Substitutions in a minibinder directed at an ECF sigma factor

The site poses a mixed chemical problem: aliphatic and aromatic side chains lie among arginines and lysines, so a binder must cover nonpolar surface while accommodating positive charge. The target is an RNA polymerase sigma-70 factor of the ECF subfamily from Catenuloplanes.

Target sequence: MRAGISDGLEDLYREHGAVLLATLTRVTGGDAHLAADVLQETAIRAWQHPEARNECGTWNRAWLITVARRIAIDHLRSARARTIAVADEHLEGRIARAEDEAPRMIDRLEVRAALASLSDSYRKIIVSTYFEGRTVAELAGALGIPEGTVKSRTFYALKSLRAALIRRGYLDG

Starting binder sequence: MSKREALAVYLFLSDEEIEEFAKERGIDAESLRKLGQRLLTRFVKQVDRNLKKMEEEGFEEEEE

This is the structural model for those sequences.
Amino acid sequence: MRAGISDGLEDLYREHGAVLLATLTRVTGGDAHLAADVLQETAIRAWQHPEARNECGTWNRAWLITVARRIAIDHLRSARARTIAVADEHLEGRIARAEDEAPRMIDRLEVRAALASLSDSYRKIIVSTYFEGRTVAELAGALGIPEGTVKSRTFYALKSLRAALIRRGYLDG
Amino acid sequence: MSKREALAVYLFLSDEEIEEFAKERGIDAESLRKLGQRLLTRFVKQVDRNLKKMEEEGFEEEEE
């Protein structure tokens, strides 16, 4: 009865539970009950989402940390709205701390690798648009192609980048 | 300095190159790294948001 599911979740807690709990305790300002609740919700979502696993079947730690932090922020914001307390300076600090933790979870080297995994054509479109600020008209002119082709290529380049980022644990699929 | 420049600096330059870039502009390097990390997070979220918007508008179909 507890086969399959128990084994997979047990491995998640054993291999990643300490890191997740440490992250969540920091994010929640030491609220151990909230940290435990978020960890459990993270585990349930990981079980339900194939993206939580690497191709080899192991758990994707970056995905787990990203999802756990997002859940923690949602919980803290829900507690703030529900409380409607005057100023809970402790709660405000925990929300701010959780938002500050986001930068540490996205590794620039991993994003660089995701960009490198794209075809040369797709990578060129992403770089030109997001890092060089070129418009569709400018790209169409420079590449000698119709603007509609630039737009469709941008769409598929973004799809490819999103897939790479999901695989690396930085977006929800 | 533009946000696009700050993002590119953070994403593609080494730690040493970021230090040099910050010095040349009179910027605290740790502040530049924090800004870069925030912009990187926004970039990642923007990818997802822009795709969802395009899919919701129904102007693009998935390839088969």
């Amino acid at each position: 009865m507890r086969a399959g599911i128990s084994d997979g979740l047990e491995d998640l807690y054993r291999e990643h539970g300490a890191v997740l709990l440490a992250t969540l305790t920091r994010v929640t300002g030491g609220d151990a009950h909230l940290a435990a609740d978020v960890l459990q919700e993270t585990a349930i979502r990981a079980w339900q989402h194939p993206e939580a696993r690497n191709e080899c079947g192991t758990w994707n730690r970056a995905w787990l940390i990203t999802v756990a932090r997002r859940i923690a922020i949602d919980h803290l914001r829900s507690a703030r709205a529900r409380t409607i307390a005057v100023a809970d300076e402790h709660l405000e600090g925990r929300i701010a701390r959780a938002e500050d933790e986001a930068p540490r979870m996205i590794d620039r080297l991993e994003v660089r690798a995701a960009l490198a995994s794209l075809s040369d054509s797709y990578r060129k479109i992403i770089v030109s648009t997001y890092f060089e600020g070129r418009t569709v008209a400018e790209l169409a002119g420079a590449l000698g192609i119709p603007e509609g082709t630039v737009k469709s290529r941008t769409f598929y380049a973004l799809k490819s980048l999103r897939a790479a980022l999901i695989r690396r644990g930085y977006l929800d699929g | 300095m533009s946000k696009r420049e700050a993002l590119a600096v953070y994403l593609f330059l080494s730690d040493e190159e970021i230090e040099e870039f910050a010095k040349e502009r009179g910027i605290d390097a740790e502040s530049l790294r924090k800004l870069g990390q925030r912009l990187l997070t926004r970039f990642v979220k923007q990818v997802d948001r822009n795709l969802k918007k395009m899919e919701e508008e129904g102007f693009e179909e998935e390839e088969e």

The 64-residue binder meets the target mainly through its first and third helices. Residues numbered above 100 belong to the target. All structures are modelled, and all binding effects are computed from them rather than measured. Each mutant derives from the incumbent, the best design so far.

(1) Judged against the starting design, the p.Leu11Glu/p.Phe12Trp mutant has a looser predicted hold. In helix 1, Glu11 keeps the backbone hydrogen bond to target Arg112 but loses leucine's packing on Arg108 and Val111, while Trp12 trades Phe131 for Val127. A carboxylate beside Phe131 or the larger ring may fit poorly. Neither substitution is retained.

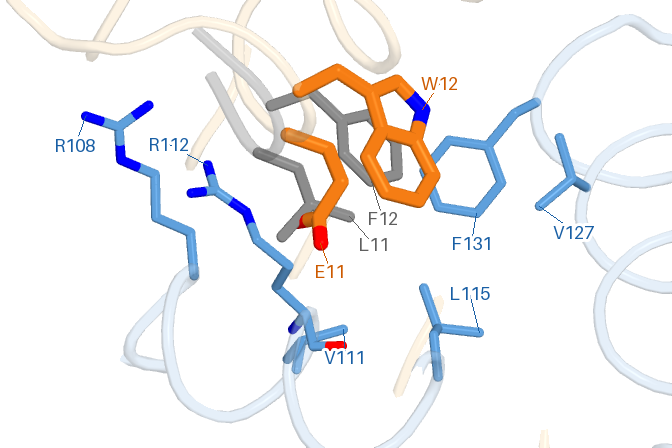
Substitutions p.Leu11Glu and p.Phe12Trp, with old side chains gray, new ones orange, and target residues including Arg112, Val127 and Phe131 blue. Dashes in these pictures mark polar contacts in a single prediction; the description keeps to bonds found in a majority of the models.

(2) For p.Leu40Phe/p.Phe43Leu/p.Glu60Met, predicted binding weakens sharply, and the incumbent stays. The mutant cannot be placed reliably. In the incumbent's helix 3, Leu40 rests against target Ile106, Arg108 and Val111, and Phe43 against Ile126, Tyr130, Phe131 and Leu161. Both replacements remain hydrophobic, suggesting that shape matters here, although no substitution is isolated.

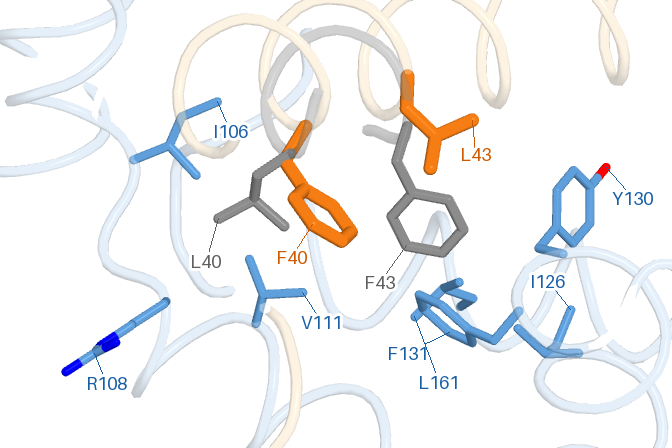
Substitutions p.Leu40Phe and p.Phe43Leu, overlaid on the earlier pose, with target Ile106, Val111, Tyr130 and Phe131.

(3) Mutant p.Tyr10Asp/p.Leu40Glu/p.Gln46Val has far lower computed affinity and is discarded. No dependable pose emerges. The substitutions remove the binder's tyrosine ring from target Arg108, shorten the side chain facing Tyr130, and put a charge where Leu40 meets Ile106 and Val111. Burying that charge is a plausible cost.

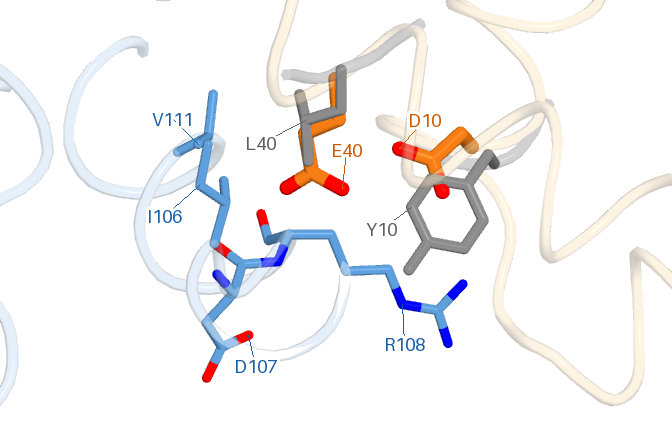
Substitutions p.Leu40Glu and p.Tyr10Asp, overlaid on the earlier pose, with target Ile106, Arg108 and Val111.

(4) Relative to the incumbent, the modelled hold of p.Glu55Arg/p.Glu64Gln is firmer, and both substitutions carry forward. Arg55, in helix 3, still lies against target Phe155, but gives up glutamate's salt bridge to Arg162 and approaches the like-charged Lys159. Terminal residue 64 makes no lasting contact in either form, and binder Gln46 loses its packing on Tyr130. These contacts do not explain the gain.

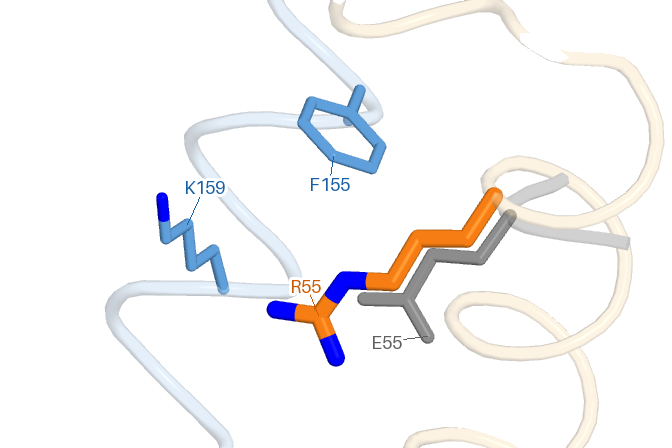
Substitution p.Glu55Arg with target Phe155 and Lys159, the old binder overlaid on the new pose.

(5) For p.Phe43Met/p.Asp48Met/p.Asn50Ile, expected binding strength falls steeply, and the mutant is rejected. Its pose is uncertain. Helix 3 gives up the ring facing target Tyr130, Phe131 and Leu161, the carboxylate paired with Arg162, and the amide bonded to Tyr130. Any of these losses could contribute.

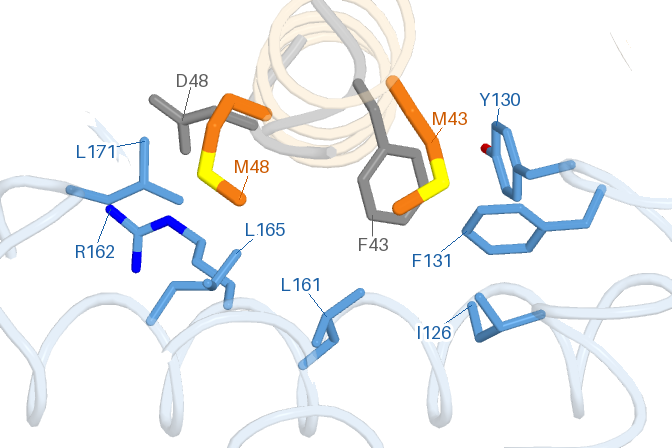
Substitutions p.Phe43Met and p.Asp48Met, overlaid on the earlier pose, with target Phe131, Leu161 and Arg162.

(6) Mutant p.Leu13Asp/p.Leu40Ala/p.Met54Arg has much lower predicted affinity and is dropped. Loop residue Asp13 adds a backbone hydrogen bond to target Arg112, and Arg54 keeps methionine's contact with Phe155. Ala40, however, only grazes Ile106 and Val111, probably leaving leucine's space underfilled. Binder Leu11 and Arg55 also lose packing on Arg112 and Phe155, respectively.

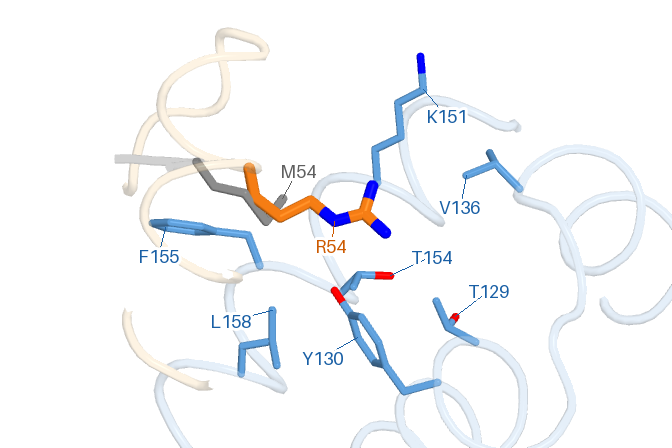
Substitution p.Met54Arg with target Tyr130, Phe155 and Leu158.

(7) Against the incumbent, p.Val47Leu/p.Asn50Phe/p.Arg55Glu is predicted to hold more loosely and is set aside. Leu47 keeps valine's partners, Phe50 exchanges a hydrogen bond to target Tyr130 for packing on Phe155, and Glu55 hardly reaches Arg162. The binder shifts, and its Phe59 leaves Lys151 and Ser152, perhaps because of the added bulk on helix 3.

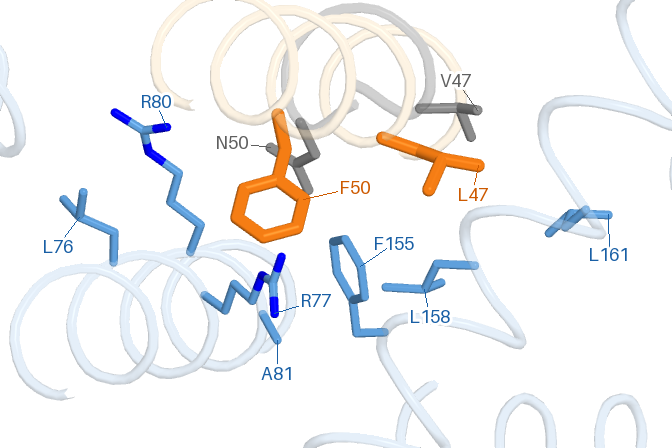
Substitutions p.Val47Leu and p.Asn50Phe with target Phe155, Leu158 and Leu161, the old binder overlaid on the new pose.

(8) For p.Leu7Tyr/p.Phe43Val, computed binding strength drops greatly, and the incumbent stands. No reliable bound arrangement is found. Both original side chains touch target Phe131, from helices 1 and 3, so enlarging one and shrinking the other may disrupt the packing around that ring.

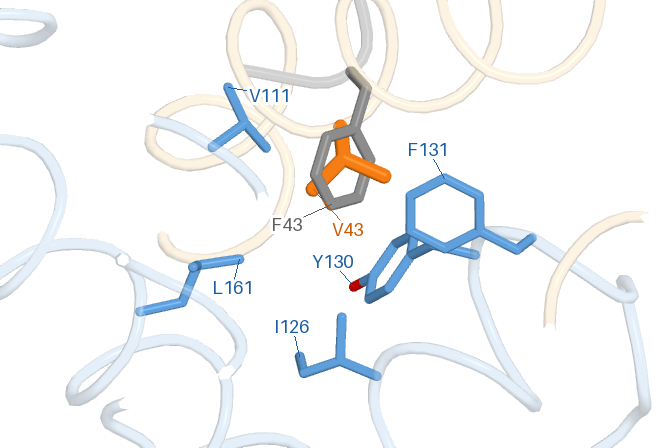
Substitution p.Phe43Val with target Ile126, Tyr130, Phe131 and Leu161.

(9) Mutant p.Leu11Tyr/p.Glu60Phe has lower modelled affinity and is not kept. In the binder's tail, Phe60 packs on target Lys151, Ser152 and Phe155, where glutamate makes little contact. Tyr11 reaches Leu115 instead of Arg108 and Val111, while binder Phe12 leaves Leu115 and Phe131 for Val127 and Glu132. The tyrosine may be crowding out its neighbor.

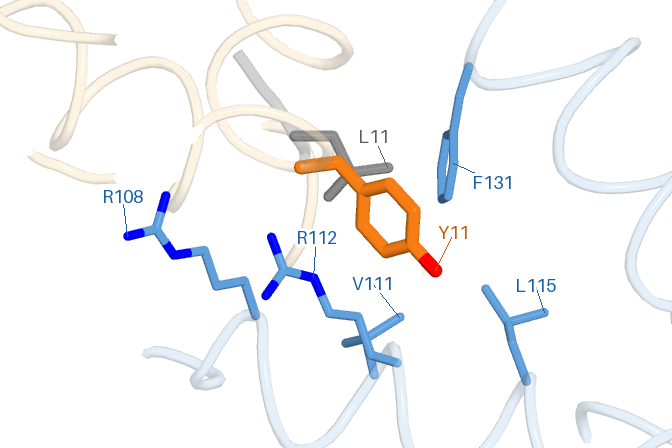
Substitution p.Leu11Tyr with target Arg112, Leu115 and Phe131.

(10) The predicted hold of p.Leu35Ile/p.Arg38Lys/p.Glu60Lys is about as firm as that of the incumbent, which remains. Helix 3 positions 35 and 38 lack stable target contacts before and after, and Lys60 merely brushes Tyr156. Conservative changes away from the interface and a peripheral charge reversal appear tolerated together.

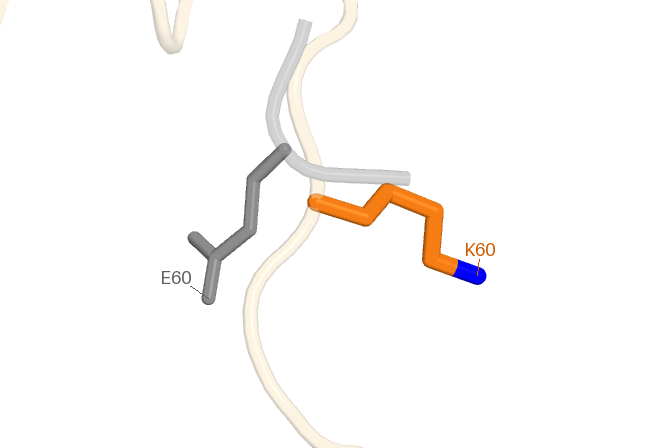
Substitution p.Glu60Lys, the old binder overlaid on the new pose, with no target residue near enough to draw.

(11) For p.Gln46Phe/p.Glu60Gln, predicted binding weakens, and neither substitution is adopted. Phe46 turns a marginal contact with target Tyr130 into packing, and Gln60 has no steady partner. Binder Arg4 and Leu7 also gain contacts with Tyr130, but Asn50 loses its hydrogen bond to it, a loss that may outweigh the gains.

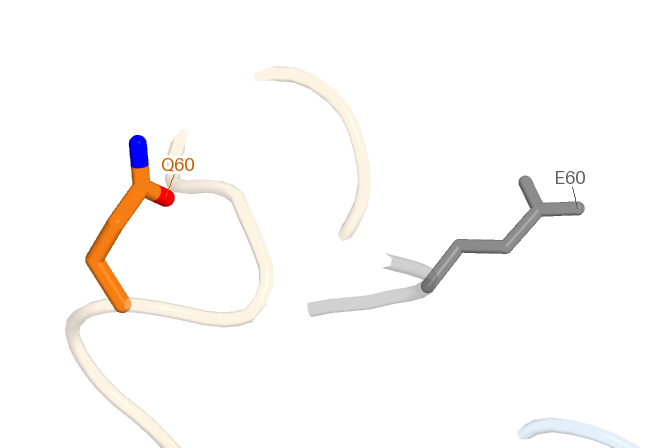
Substitution p.Glu60Gln, the old binder overlaid on the new pose, with no target residue in drawing range.

(12) Mutant p.Leu7Phe/p.Ile18Tyr/p.Glu60Pro has far lower expected affinity and is discarded. Phe7 retains leucine's contact with target Phe131, while Tyr18 in helix 2 and Pro60 in the tail lose only glancing contacts. The pose moves, but the contact changes do not account for so large an effect.

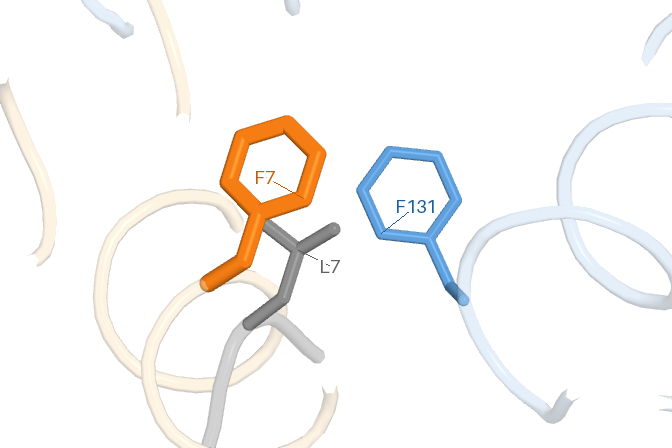
Substitution p.Leu7Phe with target Phe131.

(13) Compared with the incumbent, p.Phe12Tyr/p.Phe59Glu has a looser computed hold and is rejected. Tyr12 keeps target Arg112 and Phe131 but loses Leu115. Glu59 abandons the tail's packing on Lys151, Ser152 and Phe155, and the binder repositions. Added polarity at either site could be responsible.

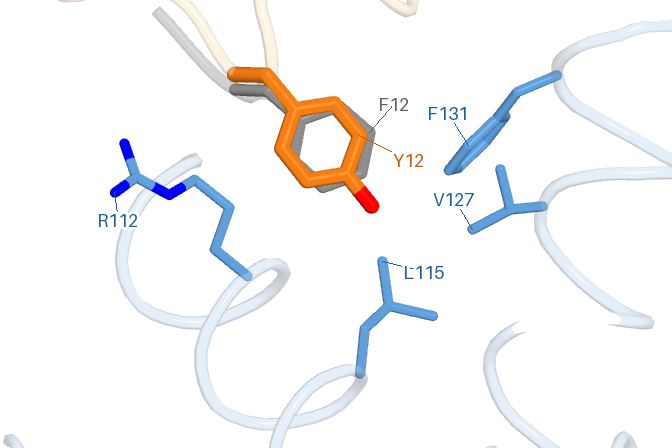
Substitution p.Phe12Tyr with target Arg112, Leu115 and Phe131.

(14) For p.Ile27Val/p.Leu51Val, predicted binding strengthens, and this mutant becomes the incumbent. Loop position 27 has no persistent target contact either way. In helix 3, Val51 keeps target Leu158 and Arg162 but releases Phe155 and Lys159, and binder Lys52 nears the like-charged Arg162. A smaller side chain may seat the helix more easily, though the contacts offer no clear explanation.

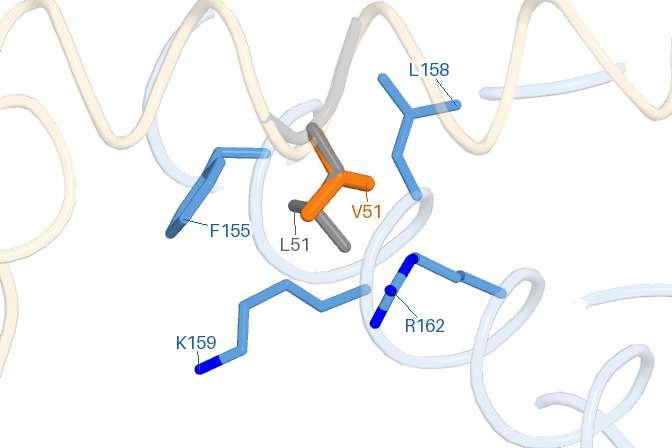
Substitution p.Leu51Val with target Phe155, Leu158, Lys159 and Arg162, the old binder overlaid on the new pose.

(15) Mutant p.Tyr10Arg/p.Phe43Ala has much lower computed affinity and is dropped. Arg10 still lies against target Arg108, but brings a like charge and loses the backbone hydrogen bond. Ala43 no longer reaches Tyr130, Phe131 or Leu161. Repulsion and a vacated hydrophobic pocket are both likely costs.

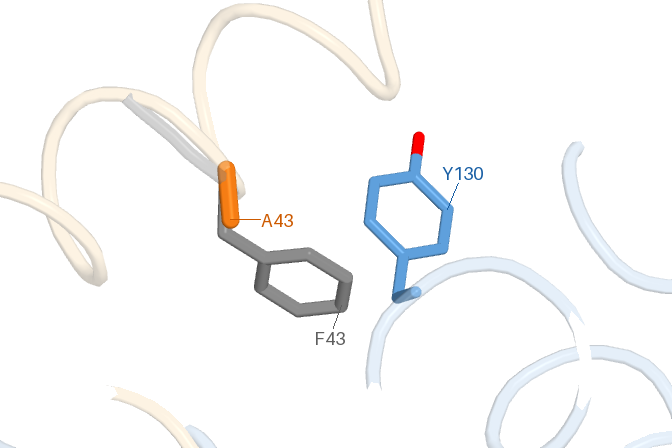
Substitution p.Phe43Ala with target Tyr130, the old binder overlaid on the new pose.

(16) The modelled hold of p.Val44Phe/p.Phe59Glu is far looser than the incumbent's, so neither substitution is kept. No trustworthy pose results. Binder Val44 fits among target Ile106, Leu165 and Leu171, where a ring may be too large. The milder decline of mutant 13, which shares p.Phe59Glu, supports this reading without proving it.

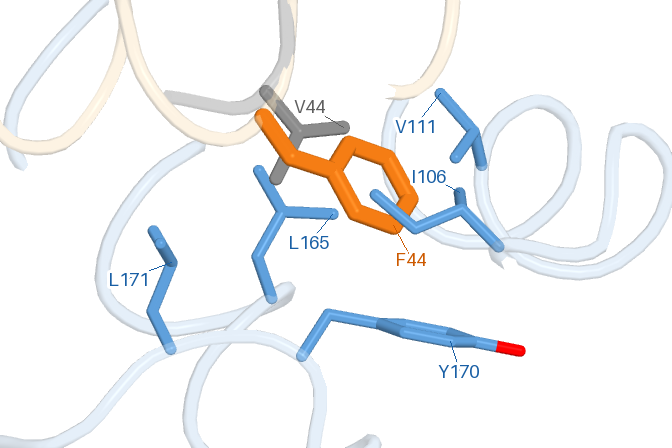
Substitution p.Val44Phe, overlaid on the earlier pose, with target Ile106, Leu165 and Leu171.

(17) For p.Phe43Tyr/p.Phe59Leu, expected binding strength declines, and the incumbent stays. Tyr43 preserves phenylalanine's partners, but Leu59 disengages from the target. The pose shifts, costing binder Arg4 its packing and Leu11 its backbone bond to Arg112. A hydroxyl in nonpolar surroundings or the missing tail ring could explain the decline.

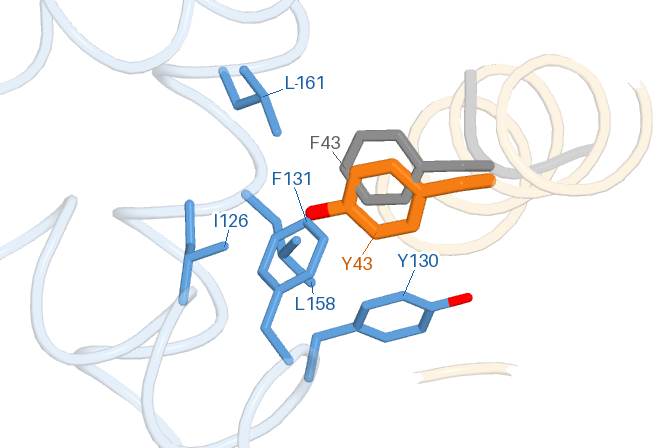
Substitution p.Phe43Tyr with target Tyr130, Phe131 and Leu161, the old binder overlaid on the new pose.

(18) Mutant p.Arg4Lys/p.Arg38Pro/p.Lys52Glu has lower predicted affinity and is set aside. Lys4 keeps target Phe131 but trades Gly133 for Tyr130 and a hydrogen bond to the Thr129 backbone. Glu52 replaces a like-charge approach to Arg162 with a salt bridge. Pro38 has no stable target contact, but proline lacks a backbone amide hydrogen and may destabilize helix 3.

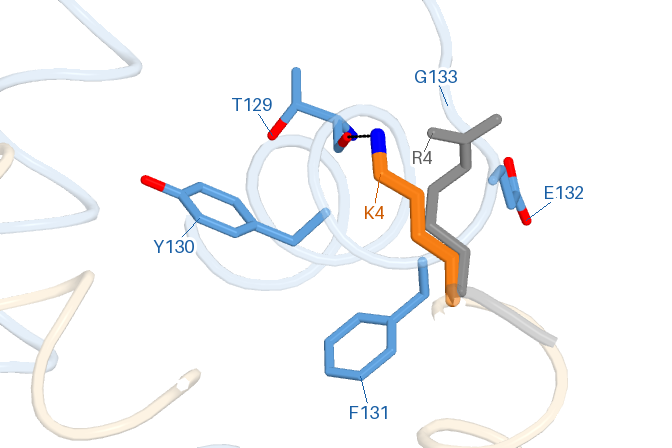
Substitution p.Arg4Lys with target Thr129, Tyr130, Phe131 and Gly133.

(19) Judged against the incumbent, p.Leu11Val/p.Thr41Glu/p.Glu61Asp has a firmer predicted hold, and all three substitutions carry forward. Val11 sheds packing on target Arg108, Val111 and Arg112 but keeps Phe131 and the backbone bond to Arg112. Glu41 contacts Ile106 as threonine does, the tail's Asp61 newly skims Phe155, Tyr156 and Lys159, and binder Gln46 regains Tyr130. Added negative charge may suit this basic site, but the contributions cannot be separated.

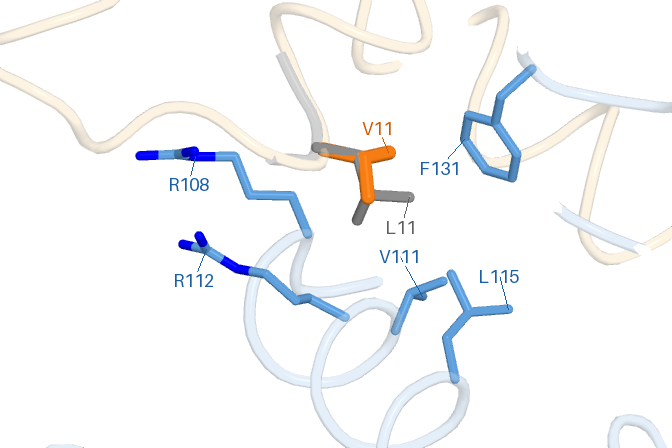
Substitution p.Leu11Val with target Arg108, Val111, Arg112 and Phe131.

Mutant 19 is the best design overall, with a confidently modelled interface and far stronger predicted binding than the start. It carries p.Leu11Val, p.Ile27Val, p.Thr41Glu, p.Leu51Val, p.Glu55Arg, p.Glu61Asp and p.Glu64Gln.

Final binder sequence: MSKREALAVYVFLSDEEIEEFAKERGVDAESLRKLGQRLLERFVKQVDRNVKKMREEGFEDEEQ

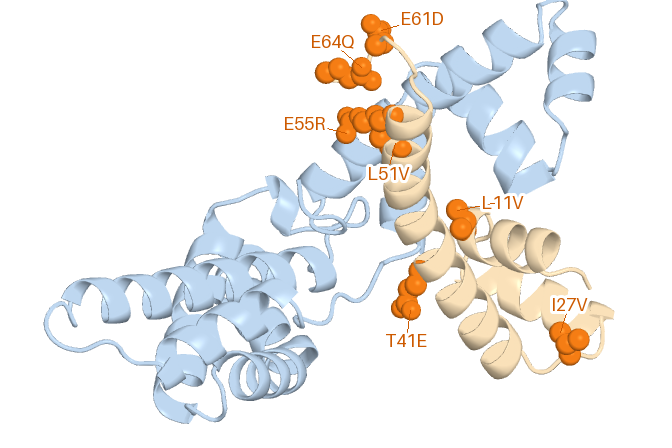
The final complex, with the target pale blue, the binder pale orange, and side chains that differ from the start as orange spheres.

The predictions favor a closely fitted nonpolar face on binder helix 3: Leu40 against target Ile106 and Val111, Phe43 among Tyr130, Phe131 and Leu161, and compact valines at 44, 47 and 51. In helix 1, they favor Leu7, a small aliphatic residue at 11 and Phe12 around target Phe131, with Arg4 alongside. In the tail, they favor an aromatic ring at 59 against Phe155. The preferred designs also keep backbone hydrogen bonds to target Arg108 and Arg112, salt bridges from binder Asp15 to Arg108 and Asp48 to Arg162, and the hydrogen bond from Asn50 to Tyr130.

Because every mutant combines substitutions, these preferences remain inferences. The predictions argue against replacing Phe43, resizing or charging Leu40, placing rings at 11, 44 or 50, and putting proline in helix 3. They favor preserving the fit of the core over adding contacts or salt bridges at its edge.